# Side-chain substitutions in a minibinder against ribonuclease VapC

Target, ribonuclease VapC: MKYLLDTNICVYWRKGNDHIEQKILSGGIDNILVSFITASELYYGAYKSERVDENLAMIRNLIDHINVIESDDAISEAFGKLKASLEKAGMIIDDADLFIAACALVHGLTVVTNNTKHFKRIEDLKLDNWI

Starting minibinder: SERRRRLRSTYEQMNRNVRRLNPELADFYDDVFALVMAGDPAAFELLEEAKERFRGAPGARYYLLFLRVASRALGR

Predicted starting complex, target first:
């Protein structure tokens, strides 16, 4: 089973959350992925932090040693379809969350997040919470 | 001690996975862990050697997890 971690889960992991560590160990690191959106948010956090250079080094090391899902045409199409469908149903979900969902649907991944309420409205999306 | 028992259990789970992917790398990590258990910070030098030697190879991503184990055990 392959897992797509959202940004908050990555932050909890970096801070030493034992439950997340155990989940990564049992699932295997090669089955743990992040999206380009999460990578972007982690870099943003580093650049706005008090210790920019130190935090950048940590984020680069993470990105170099984890699977990163880049955007492509299939993900772009899935995003557009999701956003249009949800808007017609009167549901508003952040574009960042929709891109994460699009990545997961295209690649058959389980999204790991501590905010499952937003993602539950997306049909066929597999969810888990490691918090 | 309870801490050392937990550390060994974590290591064994990680290196079981590495051994399936890359037995040579798993042997390398056995040496890293021996240094960790001895409290020897040379573990970090060996970790950096493993990172460079096995860059892009099967199991290479486990570097993140072994680094975290060594850092927690040795206070870095």
């Amino acid at each position: 089973m392959k897992y797509l971690l959202d940004t908050n889960i990555c932050v909890y992991w970096r801070k030493g959350n034992d439950h997340i560590e155990q989940k990564i160990l049992s699932g295997g690191i090669d089955n743990i992925l992040v999206s380009f959106i999460t990578a972007s948010e982690l870099y943003y956090g580093a650049y706005k932090s008090e210790r920019v250079d130190e935090n950048l080094a940590m984020i680069r090391n993470l990105i170099d040693h984890i699977n990163v899902i880049e955007s492509d045409d299939a993900i772009s199409e899935a995003f557009g379809k999701l956003k249009a469908s949800l808007e017609k149903a009167g549901m508003i979900i952040d574009d960042a969350d929709l891109f994460i969902a699009a990545c997961a649907l295209v690649h058959g991944l389980t999204v790991v997040t501590n905010n499952t309420k937003h993602f539950k409205r997306i049909e066929d999306l597999k969810l888990d919470n490691w918090i | 001690s309870e801490r050392r028992r937990r550390l060994r259990s974590t290591y064994e789970q990680m290196n079981r996975n590495v051994r399936r992917l890359n037995p040579e790398l798993a042997d390398f990590y056995d040496d890293v862990f021996a240094l960790v258990m001895a409290g020897d910070p040379a573990a970090f030098e060996l970790l950096e050697e493993a990172k460079e030697r096995f860059r892009g190879a099967p199991g290479a991503r486990y570097y993140l997890l072994f680094l975290r184990v060594a850092s927690r055990a040795l206070g870095r």

All structures and binding changes below are computed from predicted interfaces, and none is measured.

## 1. R72Y

Relative to the starting design, R72Y probably binds about the same. Binder R72, in helix 4, forms a salt bridge with target D18 and a hydrogen bond to the backbone of target G16. Tyrosine lacks the charge for that bridge, but the variant cannot be placed reliably, so its contacts are unknown. The starting design remains the current lead.

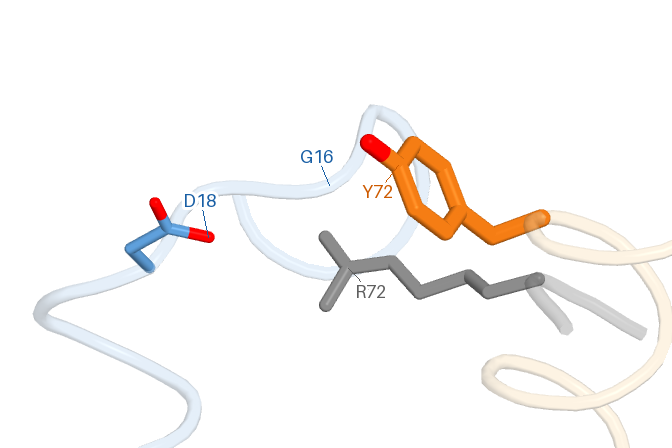
R72Y near target G16 and D18, with the old side chain in gray, the new one in orange and target residues in blue. Each close-up shows one of several predicted models, with close polar atoms joined by dashes; some don't hold up in repeat predictions, and the text doesn't count them.

## 2. T10R

Under T10R, the predicted affinity moves upward. Binder T10, in helix 1, only grazes target L25, whereas the longer, positively charged arginine forms a salt bridge with target E21. This pairing plausibly explains the gain. Elsewhere, binder R68 adds a hydrogen bond to the backbone of target R14, and binder R61 loses contact with target I66. The variant becomes the current lead.

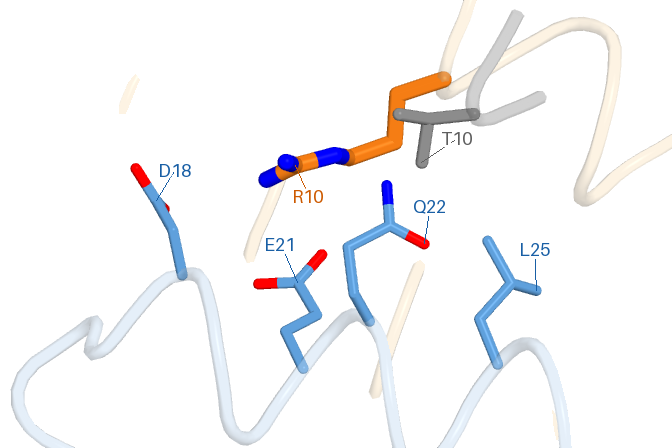
T10R with target D18, E21, Q22 and L25.

## 3. S71E

As far as modelled binding goes, S71E is detrimental. Binder S71, in helix 4, has no persistent contact with the target, and the glutamate variant has no dependable docked position. The contacts therefore do not explain the decline, and the current lead keeps its serine.

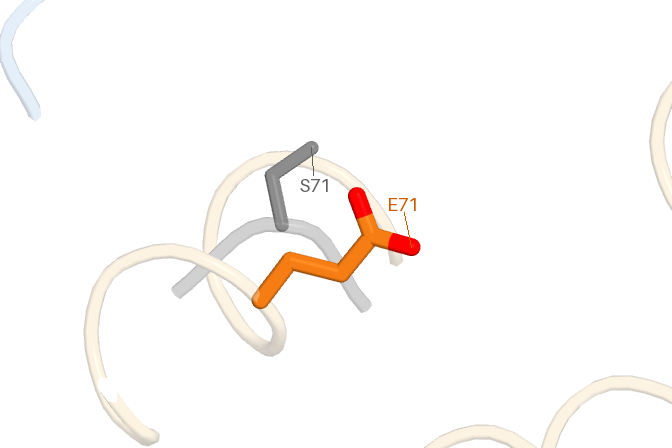
S71E laid onto the earlier design's pose, with no target residue close enough to be drawn.

## 4. L65M

The predicted result of L65M is essentially unchanged binding. Binder L65, in helix 4, lightly brushes target W13, E21, I24 and L25, and the flexible methionine settles more closely against the last three. Binder N17 and Y62 gain hydrogen bonds to the target backbone and binder R61 regains target I66, while binder L64 loses target W13. These shifts bring no clear net benefit, and the substitution is not kept.

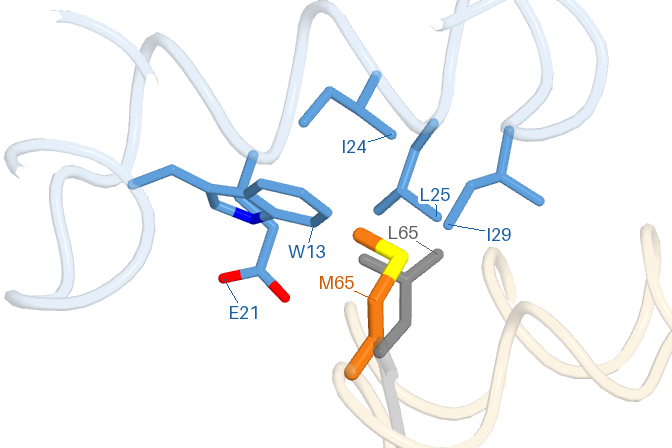
L65M with target W13, E21, I24, L25 and I29.

## 5. R68F

Compared with the current lead, R68F is predicted to bind better. Binder R68, in helix 4, lies against target W13, hydrogen-bonds to the backbone of target W13 and R14, and forms a salt bridge with target E21. Phenylalanine gives up the polar interactions and rests against target W13, R14 and M58.

An aromatic ring probably suits this partly hydrophobic surface, and it removes a positive charge from beside target R14. Binder K51 also gains a hydrogen bond to target N61 and binder L67 meets target M58, while binder R72 loses its bridge to target D18. F68 is carried forward.

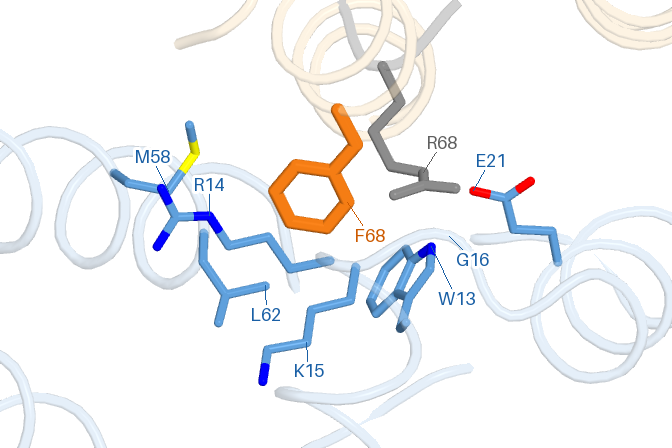
R68F with target residues including W13, R14, E21 and M58.

## 6. L65Y

With L65Y, the computed affinity rises sharply. In the current lead, binder L65 contacts target W13, I24 and L25, while the tyrosine lies against target E21 instead. In helix 1, binder R10 gains contact with target E21 and a hydrogen bond to the backbone of target D18, and binder M14 reaches target I24.

The tyrosine's own contacts hardly account for so large a gain. One possibility is that its broad, rigid ring helps seat helix 1 in a way that leucine and methionine do not. The variant becomes the current lead.

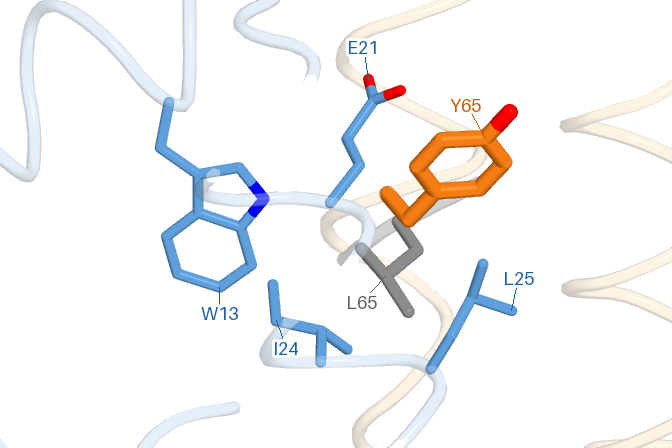
L65Y with target W13, E21, I24 and L25.

## 7. R10N

For predicted binding, R10N is unfavorable. Binder R10 now forms salt bridges with target D18 and E21, hydrogen-bonds to the D18 backbone, and lies along target E21 and L25. Asparagine offers only a hydrogen bond to target Q22. Like the original threonine, it is short and neutral, which suggests that this acidic patch rewards reach and positive charge. R10 stays.

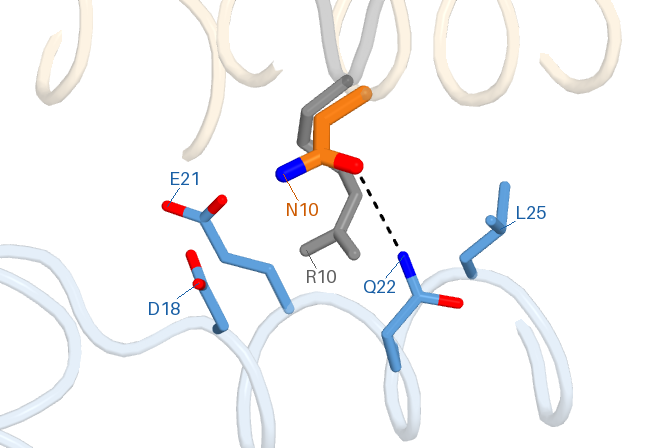
R10N with target D18, E21, Q22 and L25.

## 8. Y62L

Y62L gives much poorer binding in the model. Binder Y62, in helix 4, leans on target I29 and hydrogen-bonds to its backbone. Leucine is hydrophobic but has neither the ring nor the hydroxyl, and either loss could matter. The variant's placement is too uncertain to distinguish between them, and Y62 is retained.

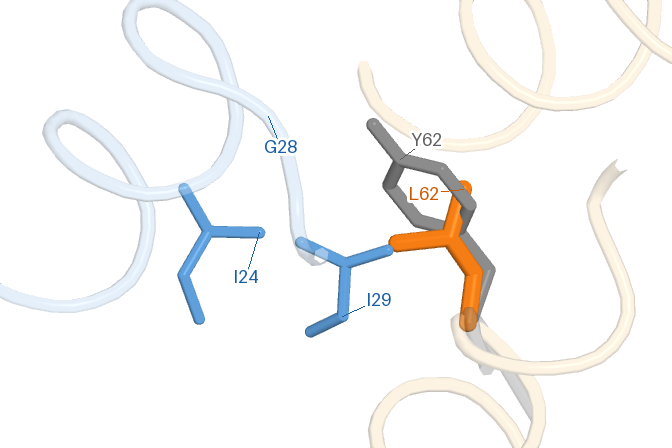
Y62L laid onto the earlier design's pose, with target I24, G28 and I29.

## 9. L67K

Against the current lead, L67K probably binds far worse. Binder L67, in helix 4, sits against target M58 and N61. Lysine keeps only a glancing contact with N61, and the neighboring binder F68 also loses target M58. A charged side chain appears to disrupt the hydrophobic cluster around this methionine. The substitution is dropped.

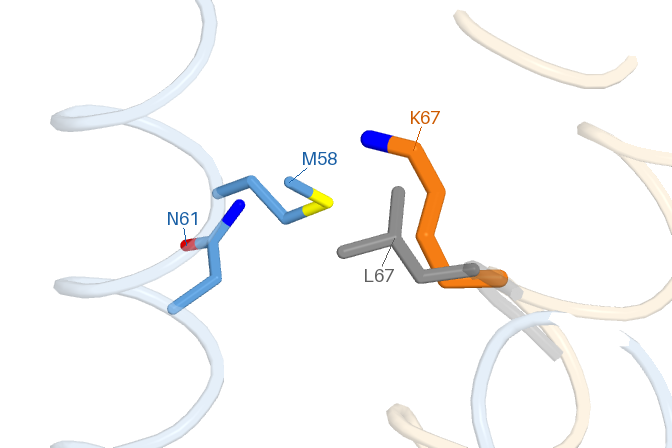
L67K with target M58 and N61.

## 10. M14Y+R61E

Under M14Y+R61E, the expected affinity falls steeply. Binder M14, in helix 1, covers target I24 and L25. Binder R61, in helix 4, forms a salt bridge with target D30, hydrogen-bonds to target N67, and contacts target I29 and H65.

Glutamate could be repelled by target D30, and tyrosine might crowd the site that methionine fills. With the binding geometry unresolved and both substitutions made together, their effects cannot be separated. Neither is kept.

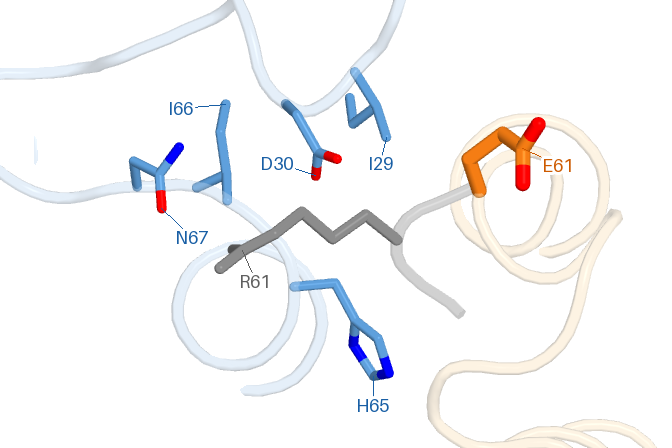
R61E with target I29, D30, H65, I66 and N67.

## 11. R10H+L64M

In terms of computed binding, R10H+L64M is strongly detrimental. Binder H10 forms a hydrogen bond to target E21 but loses the arginine's salt bridges to target D18 and E21. In helix 4, binder M64 keeps the leucine's contacts with target W13, L62 and H65 and adds target N61. Binder R72 gains a hydrogen bond to the backbone of target W13.

A penalty from the shorter, mostly neutral histidine would agree with step 7, but the methionine may also contribute. The current lead is unchanged.

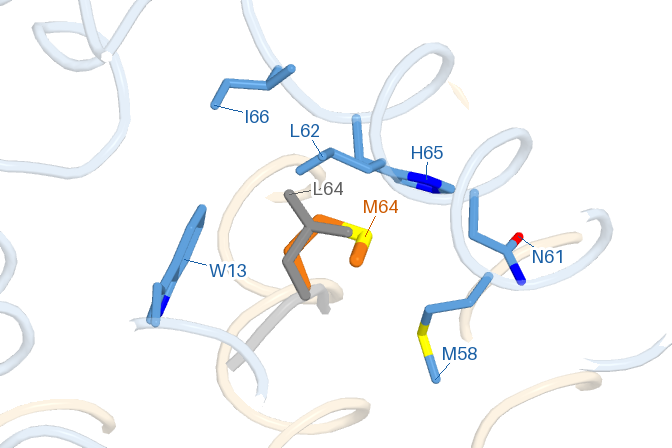
L64M with target residues including W13, N61, L62 and H65.

## 12. Y65N

The prediction for Y65N is much weaker binding. Binder Y65 rests against target E21, whereas the asparagine variant yields no trustworthy complex. A small polar side chain presumably cannot fill the space that the ring occupies. Leucine and methionine also fall short here, so both size and shape seem to matter. Y65 stays.

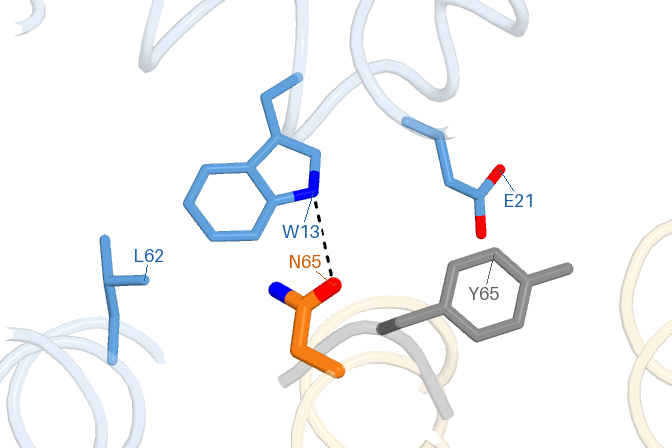
Y65N with target W13, E21 and L62.

## 13. R61V

Relative to the current lead, R61V is expected to bind far worse. Valine is too short and nonpolar to reproduce the salt bridge from binder R61 to target D30 or its hydrogen bond to target N67. The variant's position on the target is uncertain, but the result shows that losing this arginine is costly in the model even without a charge reversal. Valine is not kept.

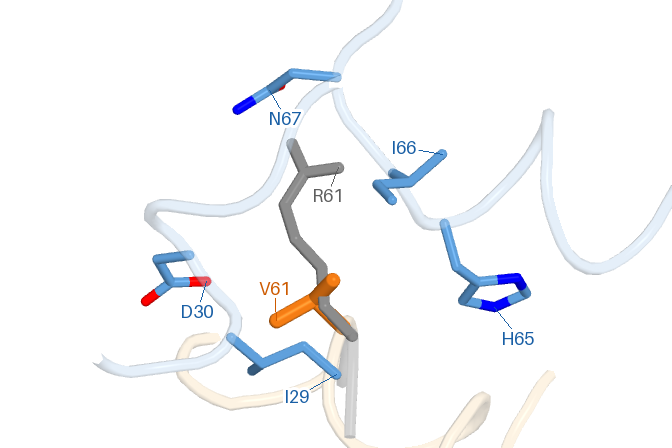
R61V with target I29, D30, H65, I66 and N67.

## 14. R61H

With R61H, the modelled affinity drops markedly. Histidine can form hydrogen bonds, but it is shorter than arginine and largely uncharged at neutral pH. This variant also lacks a reliable placement. Together with step 13, the result suggests that binder position 61 needs length and positive charge to engage target D30 and N67. R61 is retained.

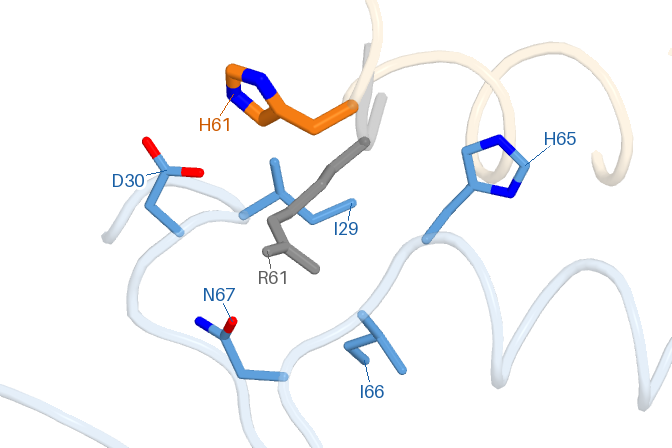
R61H with target I29, D30, H65, I66 and N67.

## 15. A60V

As far as predicted binding goes, A60V is highly unfavorable. Both alanine and valine at binder position 60 only skim target H65, while the distant binder R10 loses its hydrogen bond to the backbone of target D18. These changes do not explain so large a decline. The branched valine may disturb helix 4, since it favors helices less than alanine does. A60 stays.

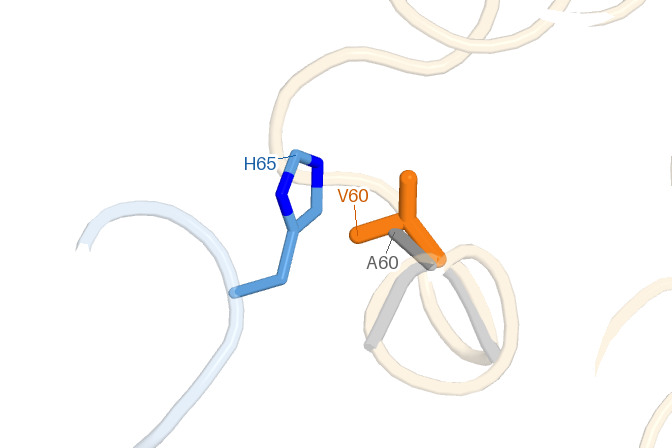
A60V with target H65.

## 16. L64I+S71E

The computed result of L64I+S71E is improved binding. Binder I64 preserves the leucine's contacts with target W13, L62 and H65 and adds target N61. Binder S71 only grazes target M58, whereas E71 lies against it and forms a salt bridge with target R14. Binder R10 also gains a hydrogen bond to target Q22.

S71E alone is unfavorable in step 3, before F68 and Y65 are present. Its effect may depend on those residues or on I64, and neither substitution can be credited individually. Both enter the current lead.

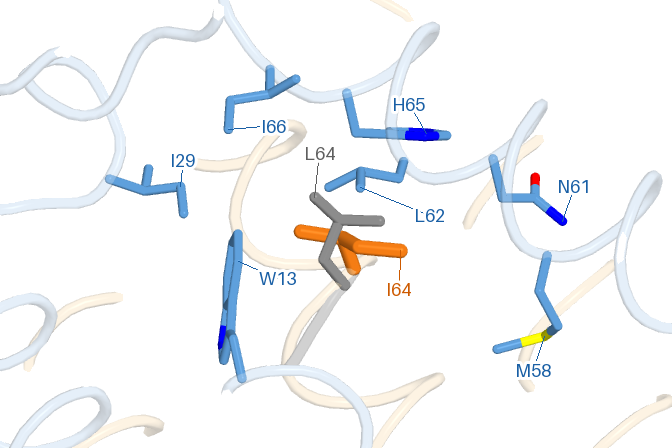
L64I with target residues including W13, N61, L62 and H65.

## 17. Y65L+F68K

Compared with the current lead, Y65L+F68K probably binds far worse. The pair removes the binder rings that lie against target E21 (Y65) and target W13, R14 and M58 (F68), and the new contacts cannot be assigned with confidence. Y65L reverses the gain of step 6, and lysine returns a positive charge to the vicinity of target R14. Either could contribute, and neither is kept.

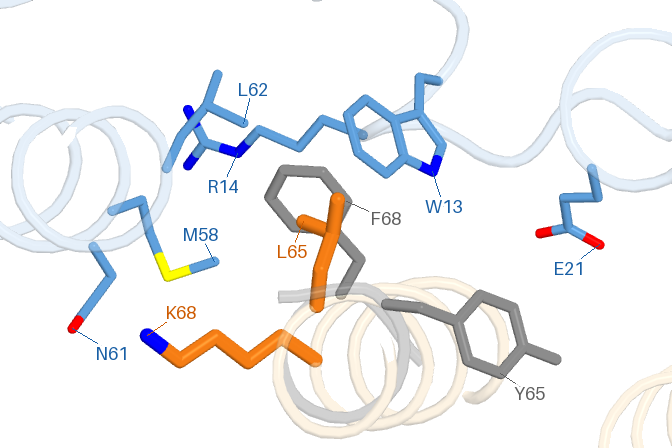
Y65L+F68K laid onto the earlier design's pose, with target residues including W13, R14, E21 and M58.

## What the predictions favor against VapC

The best design overall, from step 16, carries T10R+L64I+L65Y+R68F+S71E. It has a confidently modelled interface and is predicted to bind far better than the starting design.

Final minibinder: SERRRRLRSRYEQMNRNVRRLNPELADFYDDVFALVMAGDPAAFELLEEAKERFRGAPGARYYIYFLFVAERALGR

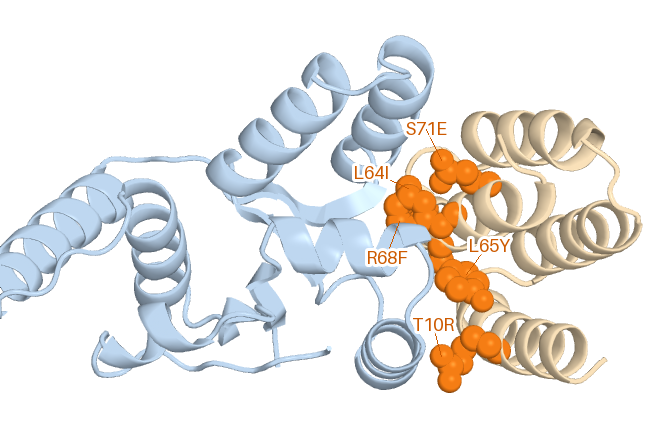
The final complex, with the target in pale blue, the binder in pale orange and side chains that differ from the start as orange spheres.

Helix 4 carries most of the interface, supported by helix 1. Against the target surface formed by W13, M58 and L62, the predictions favor hydrophobic binder residues: phenylalanine at 68, leucine at 67 and an aliphatic side chain at 64. They also favor tyrosine at binder position 65, against target E21, and at 62, against target I29.

Around this center, they favor long side chains of complementary charge. Binder R10 pairs with target D18 and E21, and binder R61 with target D30. Binder E71 pairs with target R14, although its benefit is seen only alongside I64, with F68 and Y65 in place.

The predictions argue against shorter, neutral residues at binder positions 10 and 61, loss of the aromatic rings at 62, 65 and 68, lysine at 67 and valine at 60. Added contacts alone are an unreliable guide, as L65M shows, and a salt bridge can be worth trading for a well-placed ring, as in R68F.